Target, BolA-like protein 1 from Rhabditida (possibly a single domain of it): MNTSKEGSVARAIHEKLHSFFSPIHLEVVCESYMHNVPKGSEKHFRVQIVSEKFEGCSVIQRHRLVNSCLADELSGHVHALRIDAIPPSKWMGQKTPESPHCRGGGGL

Starting antibody Fv: VH: EVQLVESGGGLVQPGGSLRLSCAASGFTIILSIMHWVRKAPGKGLEWVARIFAFSGFARYADSVKGRFTISADTSKNTAYLQMNSLRAEDTAVYYCSRGHDRIEYIMAYWGQGTLVTVSS VL: DIQMTQSPSSLSASVGDRVTITCRASQDIYNYLAWYQEKPGKAPKLLIYSADKLQSGVPSRFSGSRSGTDFTLTISSLQPEDFATYYCQQIYYRPSTFGQGTKVEIK

Here is the predicted structure of the unmutated complex.
């Protein structure tokens, strides 16, 4: 079982994304185990994030917002970041009990 | 310190137009959701509109769609509400608000409001 | 549109009283509810977000709770500065809607 030290980059990513985007859905997954890196490394991440802040944004603009939010992590510890940034109007994923306005539009 | 100052309210006749301004300080509006909320005399609060200044994406209450336009000028750190085809029922104090840091659809920061009176 | 029904519409209370205000949603809004305080001539102030989370800088005598579609704002010991009108707001459905308000007056 990993210690608090192993999860600190993932937790920092999650907290920063949650604070800035107020997301309807946020998933942060460490994918370092899929690469030839030392055990416990936090170098490769996948992010799926659904936020109204992506509405009216091109894919490039959405990635720019996420990268700007995570600038410290990307300049230091994180080697690769796979981003799936989705506006609520285009989200076909799972409905959650805590999704805000997307369900208010008559459901997803 | 976050501060929001509304201006541009006044007396206008039905069918007229006004433009409200919301000058922000203590933060940059480009990465925030900005709201307008109104309180009519003898009535409760009613959400009117919101915008994410970065993209210009906006949402409106059904009661104002097609008549009001929310916009933002990031170079002036100011949000606007252009109100056209005004009606007596639009008479209210109009508040500008910035969303809460964790749930931006909740209004955590409010200005002092500007009065709009629509009367013959 | 979802309706938010507050009760009572007004109440009279004394300093030190425990005050309870209820807000009922016409549909399930989960925990997507906020409470605001409005005083005459002043902007509304956020008190509670996510049904039961206390906003920074708000006194701990304020609390919120949820039971299904019924939401409660409680002031455990009313203070002179608490005489105001209180609004609930749902942000789960579009458009976001406020309750009609509850006025708390000096007895």
């Amino acid at each position: 079982m990993n210690t608090s030290k192993e999860g600190s980059v993932a937790r920092a990513i999650h907290e920063k994304l949650h604070s800035f985007f107020s997301p309807i859905h946020l998933e942060v997954v460490c994918e370092s185990y899929m690469h030839n890196v030392p055990k416990g490394s936090e170098k490769h991440f996948r992010v799926q994030i659904v936020s109204e802040k992506f509405e009216g944004c091109s894919v490039i603009q959405r990635h720019r917002l996420v990268n700007s939010c995570l600038a410290d992590e990307l300049s230091g510890h994180v080697h690769a970041l796979r981003i799936d940034a989705i506006p609520p109007s285009k989200w076909m994923g799972q409905k959650t009990p805590e999704s805000p306005h997307c369900r208010g539009g008559g459901g997803l | 310190e976050v501060q929001l100052v509304e201006s541009g309210g006044g007396l206008v006749q039905p069918g007229g137009s006004l433009r409200l301004s919301c000058a922000a300080s203590g933060f940059t509006i480009i990465l925030s959701i900005m709201h307008w909320v109104r309180k009519a005399p003898g009535k409760g609060l009613e959400w009117v509109a919101r915008i994410f200044a970065f993209s210009g994406f906006a949402r409106y209450a059904d009661s104002v769609k097609g008549r009001f336009t929310i916009s933002a000028d990031t170079s002036k750190n100011t949000a606007y509400l252009q109100m056209n085809s005004l009606r007596a029922e639009d008479t209210a104090v109009y508040y500008c608000s910035r969303g809460h840091d964790r749930i931006e659809y909740i209004m955590a920061y409010w200005g002092q409001g500007t009065l709009v009176t629509v009367s013959s | 549109d979802i309706q938010m029904t507050q009760s009572p519409s007004s109440l009279s209370a004394s300093v030190g009283d425990r005050v309870t205000i209820t807000c009922r949603a016409s549909q399930d809004i989960y925990n997507y509810l906020a409470w605001y305080q409005e005083k005459p001539g002043k902007a509304p102030k956020l008190l509670i977000y996510s049904a039961d989370k206390l906003q920074s800088g708000v006194p701990s005598r304020f609390s919120g709770s949820r039971s299904g579609t019924d939401f409660t704002l409680t002031i455990s010991s009313l203070q002179p500065e608490d005489f105001a009108t209180y609004y609930c707001q749902q942000i789960y459905y579009r458009p976001s809607t406020f309750g009609q308000g509850t006025k708390v007056e000096i007895k």

The site centres on target Glu52 and Lys53. In the starting design, VH Arg50 and Tyr105 engage Glu52, while VH Glu104 forms a salt bridge with Lys53. VH Leu31, Ile33 and three CDR-H2 phenylalanines supply packing, across target Phe20, Lys53, Glu55, Cys57, Gln61 and Leu65. VL Tyr92 reaches target Pro100.

All structures and binding outcomes here are computed, not measured. Numbering is sequential along each chain, and each round is compared with the parent sequence, the best design so far. Binder residues are labelled VH or VL.

## Round 1: VL 92

Checked in silico, VL p.Tyr92Phe looks like a wash for predicted binding. Tyr92 rests against target Pro100. Without the hydroxyl, the ring has no steady partner and the binder shifts on the target, suggesting that this contact contributes little. The parent sequence stays.

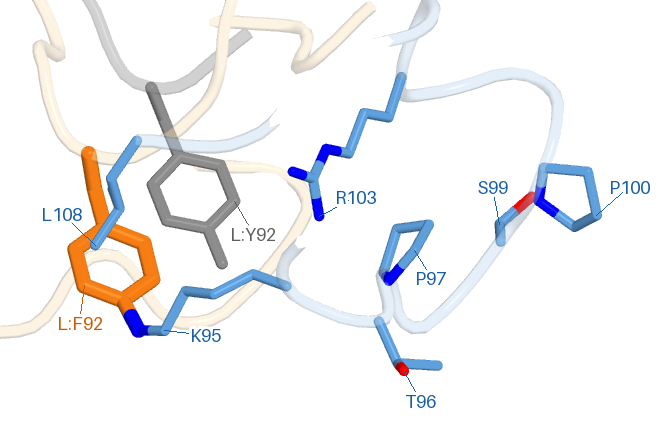
VL p.Tyr92Phe with target Pro97, Pro100 and Arg103, showing the old side chain in gray, the new one in orange and the target in blue. Each close-up shows one of several predicted models, with close polar atoms joined by dashes; the text follows the consensus of the predictions, so the two can differ.

## Round 2: VH 55, 101 and 104

If VH p.Ser55Phe, p.Asp101Tyr and p.Glu104Trp are made, binding is predicted to be far poorer. In the parent, VH Ser55 hydrogen-bonds to the target's Glu55 backbone, VH Asp101 grazes target Ser19, and VH Glu104 pairs with target Lys53. Three bulky aromatics may crowd these polar spots, but the variant cannot be placed reliably and the blame cannot be divided. All three are dropped.

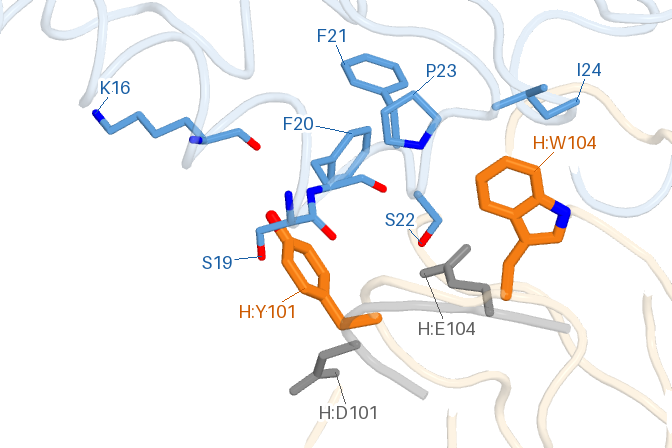
VH p.Glu104Trp and p.Asp101Tyr, laid onto the parent's pose, with target Ser19, Phe20 and Ser22.

## Round 3: VH 55

VH p.Ser55Gly probably impairs binding severely, according to the prediction. Glycine lacks the hydroxyl that can bond to the target's Glu55 backbone, and it may also loosen CDR-H2. No dependable complex emerges, and serine stays.

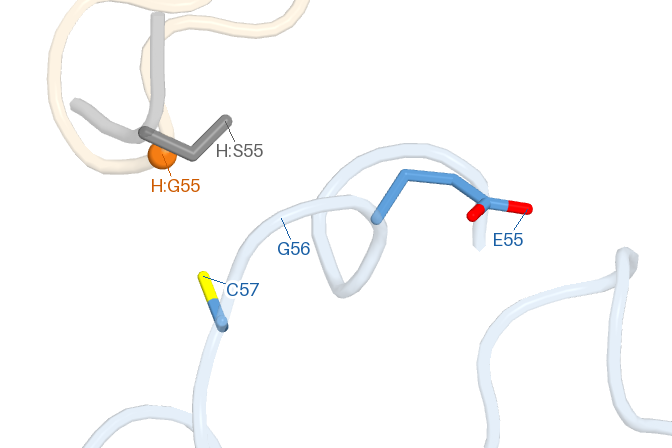
VH p.Ser55Gly with target Glu55, Gly56 and Cys57.

## Round 4: VH 50, VL 32 and 92

Given VH p.Arg50Pro, VL p.Tyr32Gln and VL p.Tyr92Gln, the binder is expected to bind the target much worse. Its placement becomes uncertain. Proline cannot make the salt bridge from VH Arg50 to target Glu52 and may distort the strand. VL also gives up the ring against target Pro100 and Tyr32, which has no steady contact. The effects are inseparable here, and none of the mutations is kept.

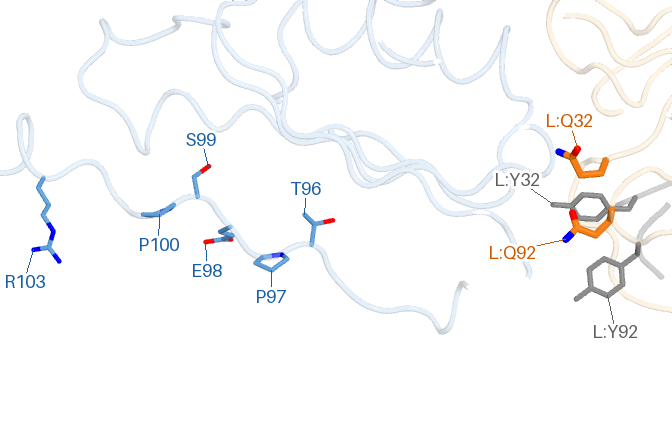
VL p.Tyr92Gln and p.Tyr32Gln with target Pro97, Glu98, Pro100 and Arg103.

## Round 5: VH 50

After VH p.Arg50Gly, the binder shows a large predicted loss in affinity relative to the parent sequence. Removing this one side chain leaves no trustworthy binding mode. Its salt bridge with target Glu52 is probably an anchor, and losing it could also account for round 4. Arginine stays.

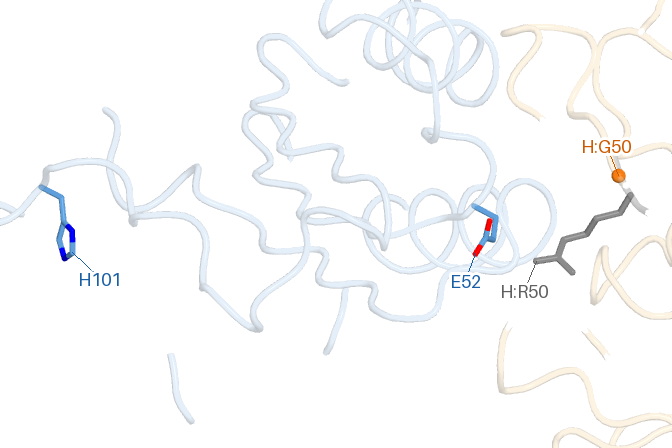
VH p.Arg50Gly with target Glu52 and His101.

## Round 6: VH 31, 59 and 104

VH p.Leu31Phe, p.Arg59Val and p.Glu104Leu on the target: a large predicted impairment. In the parent, VH Leu31 lies against target Phe20, VH Arg59 brushes target Glu52, and VH Glu104 pairs with target Lys53. The set enlarges a packing residue and puts hydrophobic groups beside two target charges. Any of these could explain why no convincing complex forms, and the set is discarded.

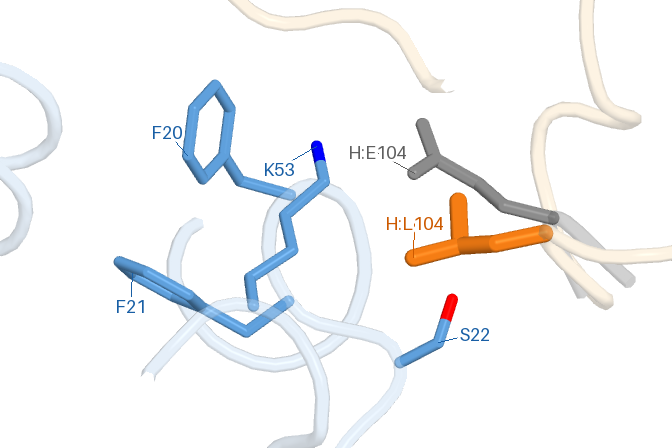
VH p.Glu104Leu with target Phe20, Ser22 and Lys53.

## Round 7: VL 91

An in silico check of VL p.Ile91Val predicts essentially unchanged binding. Neither side chain holds a steady target contact. Neighbouring VL Tyr92 loses its packing against target Pro100, again suggesting that this contact is dispensable. The parent sequence stays.

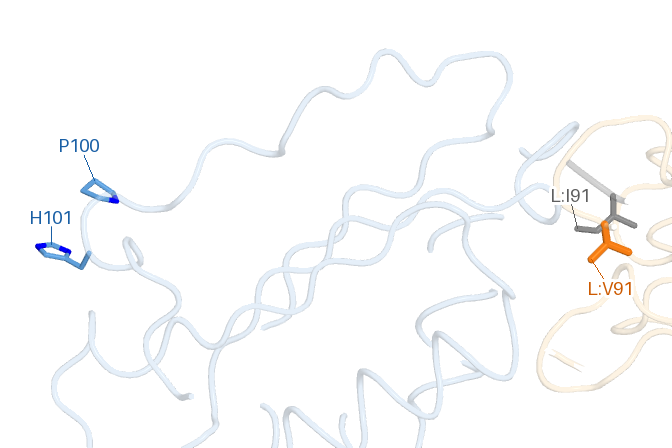
VL p.Ile91Val with target Pro100 and His101.

## Round 8: VH 102

If VH p.Arg102Glu is made, predicted binding is far poorer. Arg102 hydrogen-bonds to target Ser22 through its backbone, which glutamate could also do, so that contact does not explain the result. The variant has no reliable placement. One possibility is that a negative charge sits badly here, in a loop already carrying VH Asp101 and Glu104. Arginine stays.

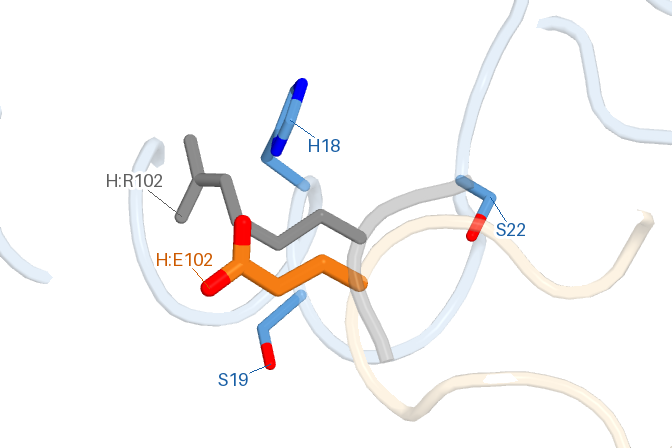
VH p.Arg102Glu with target His18, Ser19 and Ser22.

## Round 9: VH 31

VH p.Leu31Arg is predicted to impair binding. Leucine packs against target Phe20 while its backbone bonds to target Lys53. A long, charged side chain plausibly suits this greasy spot less well, though the modelled complex is too uncertain to show how. Leucine stays.

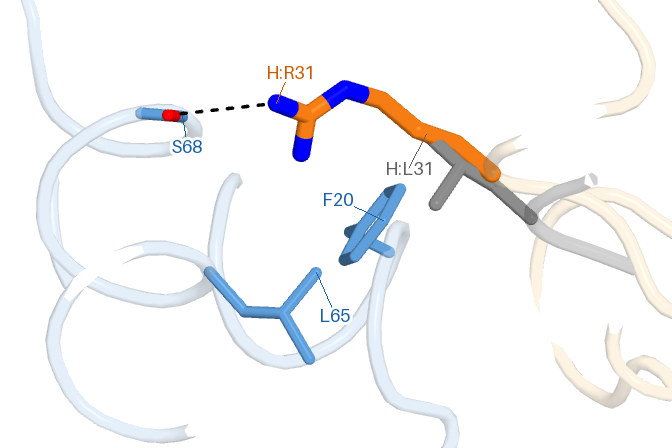
VH p.Leu31Arg with target Phe20, Leu65 and Ser68.

## Round 10: VH 57

If the binder is given VH p.Phe57Met, it is expected to bind the target worse. The ring lies against target Glu55, and the variant finds no clear position. Methionine is also hydrophobic, so the rigid, flat shape of phenylalanine may be what counts. The mutation is dropped.

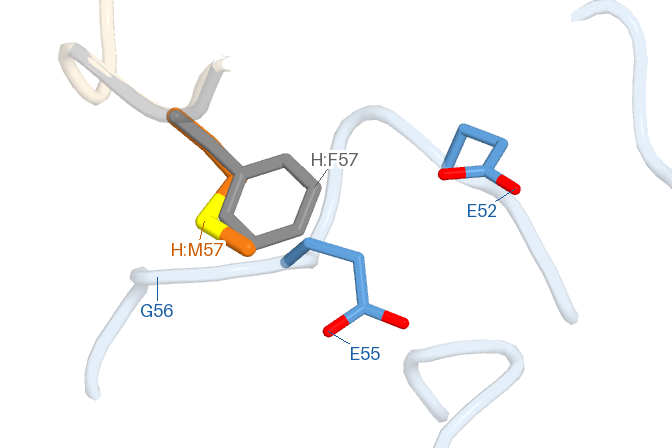
VH p.Phe57Met with target Glu52, Glu55 and Gly56.

## Round 11: VL 92

After VL p.Tyr92Val, the binder shows a predicted gain in affinity over the parent sequence. Valine gives up the contact with target Pro100 and makes no steady replacement. The binder shifts, and VH Tyr105 gains packing against target Ser22 while losing its hydrogen bond to target Glu52. Since phenylalanine brought no gain, shedding the ring may allow a better overall fit. This variant becomes the parent sequence.

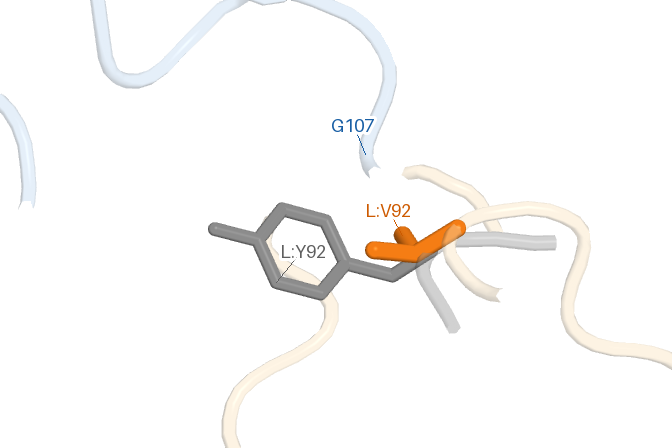
VL p.Tyr92Val with target Gly107, the old binder laid onto the new pose.

## Round 12: VH 55

VH p.Ser55Lys on the target: a severe impairment in computed binding. In this parent, serine only skims target Glu55, Gly56 and Cys57, yet lysine leaves the complex poorly defined despite the nearby acid. Taken with glycine and phenylalanine, this suggests a position that needs a small side chain, perhaps for loop shape as much as for bonding. Serine stays.

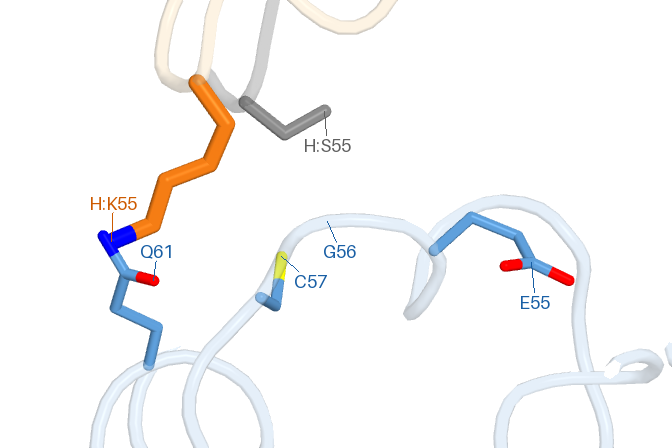
VH p.Ser55Lys, laid onto the parent's pose, with target Glu55, Gly56, Cys57 and Gln61.

## Round 13: VH 31 and 54, VL 30

Checked in silico, VH p.Leu31Ile, VH p.Phe54Pro and VL p.Tyr30Phe look like a major downgrade in predicted binding. In the parent, VH Leu31 meets target Phe20, VH Phe54 covers target Cys57, Gln61 and Leu65, and VL Tyr30 just reaches target Arg103. No credible complex remains. Proline is the natural suspect, since it removes a broad ring and constrains the loop, but it is not tested alone. All three are dropped.

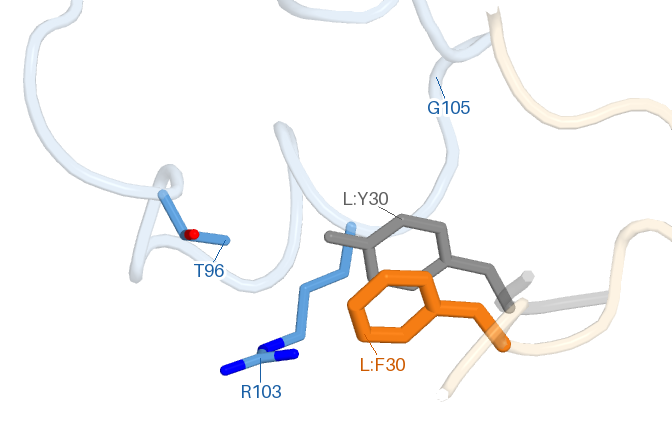
VL p.Tyr30Phe, laid onto the parent's pose, with target Thr96, Arg103 and Gly105.

## Round 14: VL 92

If VL p.Val92Gln is made, binding is expected to be poorer. Neither residue contacts the target steadily. The binder shifts again and VL Arg94 gains a salt bridge with target Glu52, so an extra ion pair does not guarantee a better design. The contacts do not explain the loss, although a compact, nonpolar residue seems preferred. Valine stays.

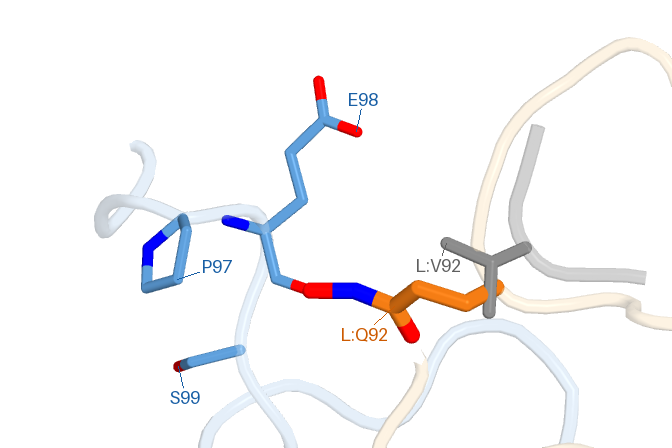
VL p.Val92Gln with target Pro97, Glu98 and Ser99, the old binder laid onto the new pose.

## Round 15: VH 103

VH p.Ile103Asn probably improves binding, according to the prediction. Isoleucine grazes target His18, Ser19 and Ser22, whereas asparagine grazes only Ser22. Nearby, VH Tyr105 recovers its hydrogen bond to target Glu52. A polar side chain may suit this polar edge better and let CDR-H3 settle. This variant becomes the parent sequence.

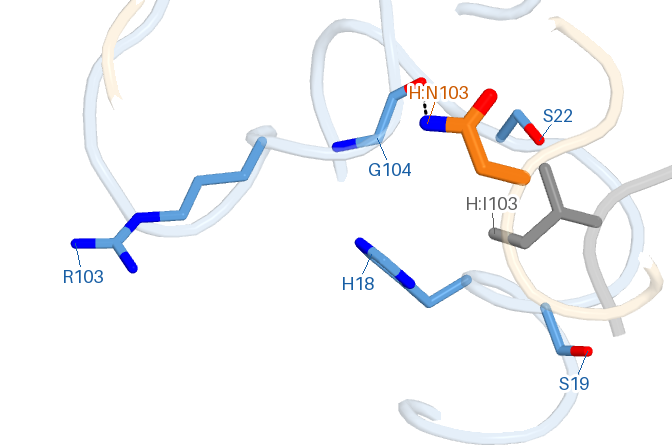
VH p.Ile103Asn with target His18, Ser19 and Ser22.

## Round 16: VH 33, 100 and 104

Given VH p.Ile33Phe, p.His100Gly and p.Glu104Gln, the binder is predicted to bind the target better. At VH 33, isoleucine packs against target Lys53, while the larger ring reaches target Glu52 as well. VH Gln104 loses glutamate's salt bridge with Lys53 but still packs against it and keeps the backbone hydrogen bond to target Ser22. VH 100 has no steady contact before or after, and VH Asp101 loses a backbone bond to target Ser19.

Broader packing may outweigh the lost polar contacts, but no single mutation can take the credit. All three enter the parent sequence.

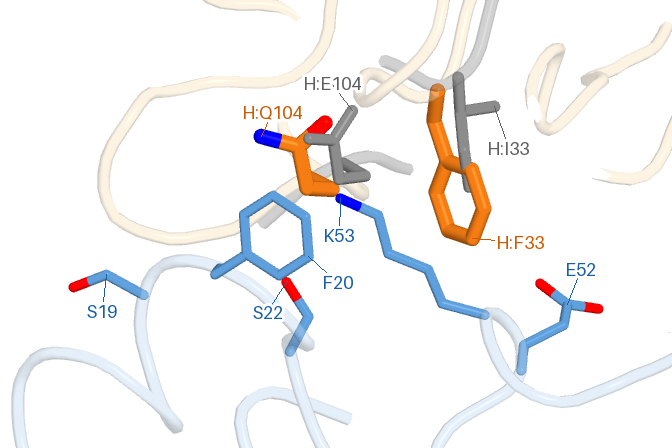
VH p.Glu104Gln and p.Ile33Phe with target Ser22, Glu52 and Lys53.

## Round 17: VH 101

After VH p.Asp101Glu, predicted affinity is on a par with the parent sequence. Both acids make only glancing contact with target Ser19, so the extra methylene apparently reaches nothing useful. Aspartate stays.

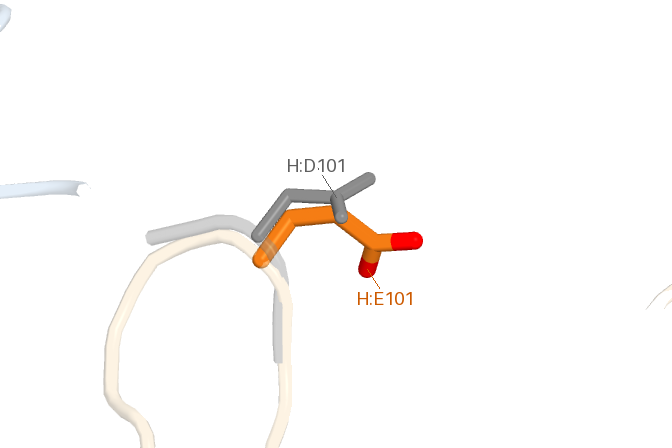
VH p.Asp101Glu, with no target residue close enough to be drawn.

## Round 18: VH 102

VH p.Arg102Thr on the target: a predicted wash. Arginine now forms a salt bridge with target Glu15, while threonine merely brushes target His18, Ser19 and Ser22. The bridge therefore seems optional. Although round 8 used an earlier parent, the two results suggest that this position tolerates losing its positive charge better than gaining a negative one. The parent sequence stays.

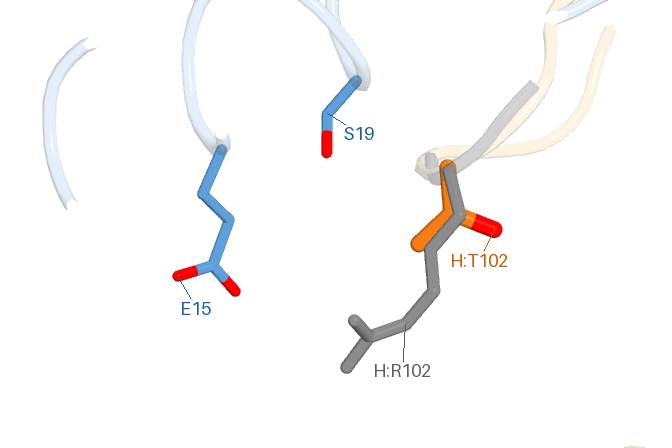
VH p.Arg102Thr with target Glu15 and Ser19.

## What the target wants

The best design comes from round 16: VH: EVQLVESGGGLVQPGGSLRLSCAASGFTIILSFMHWVRKAPGKGLEWVARIFAFSGFARYADSVKGRFTISADTSKNTAYLQMNSLRAEDTAVYYCSRGGDRNQYIMAYWGQGTLVTVSS VL: DIQMTQSPSSLSASVGDRVTITCRASQDIYNYLAWYQEKPGKAPKLLIYSADKLQSGVPSRFSGSRSGTDFTLTISSLQPEDFATYYCQQIVYRPSTFGQGTKVEIK

It carries VH p.Ile33Phe, p.His100Gly, p.Ile103Asn and p.Glu104Gln, plus VL p.Tyr92Val. Its predicted binding is far better than at the start, with moderate confidence in the modelled interface.

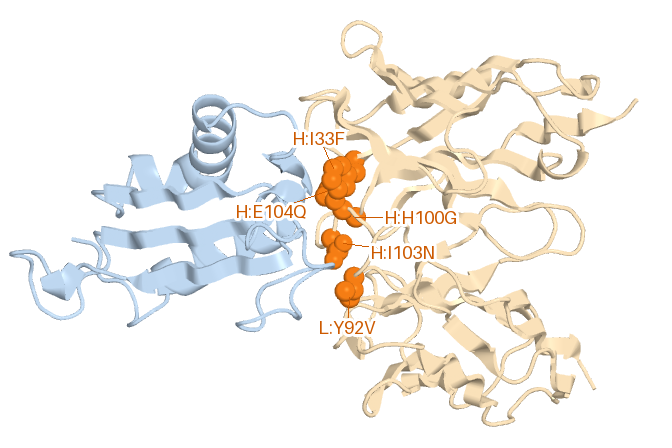
The whole final complex, with the target in pale blue, the binder in pale orange and side chains that differ from the start as orange spheres.

The predictions favor positive and hydrogen-bonding partners around target Glu52: VH Arg50 above all, joined by VH Arg59 and Tyr105. They favor hydrophobic packing alongside, with VH Leu31 on target Phe20, VH Phe33 across Glu52 and Lys53, VH Phe52 and Phe54 on the patch around Leu65, and VH Phe57 on Glu52 and Glu55. VH 55 is best left as serine, bonding to the target's Glu55 backbone.

Near target Ser22, the preferred design has neutral amides at VH 103 and 104, the latter chosen only in combination. A compact valine suits VL 92, which ends up against target Leu108, while VL Tyr32 engages the tail from Gly106 to Leu108.

The predictions argue against removing VH Arg50, shrinking or enlarging VH Ser55, replacing the VH 57 ring with a flexible chain, and placing arginine at VH 31 or an acid at VH 102.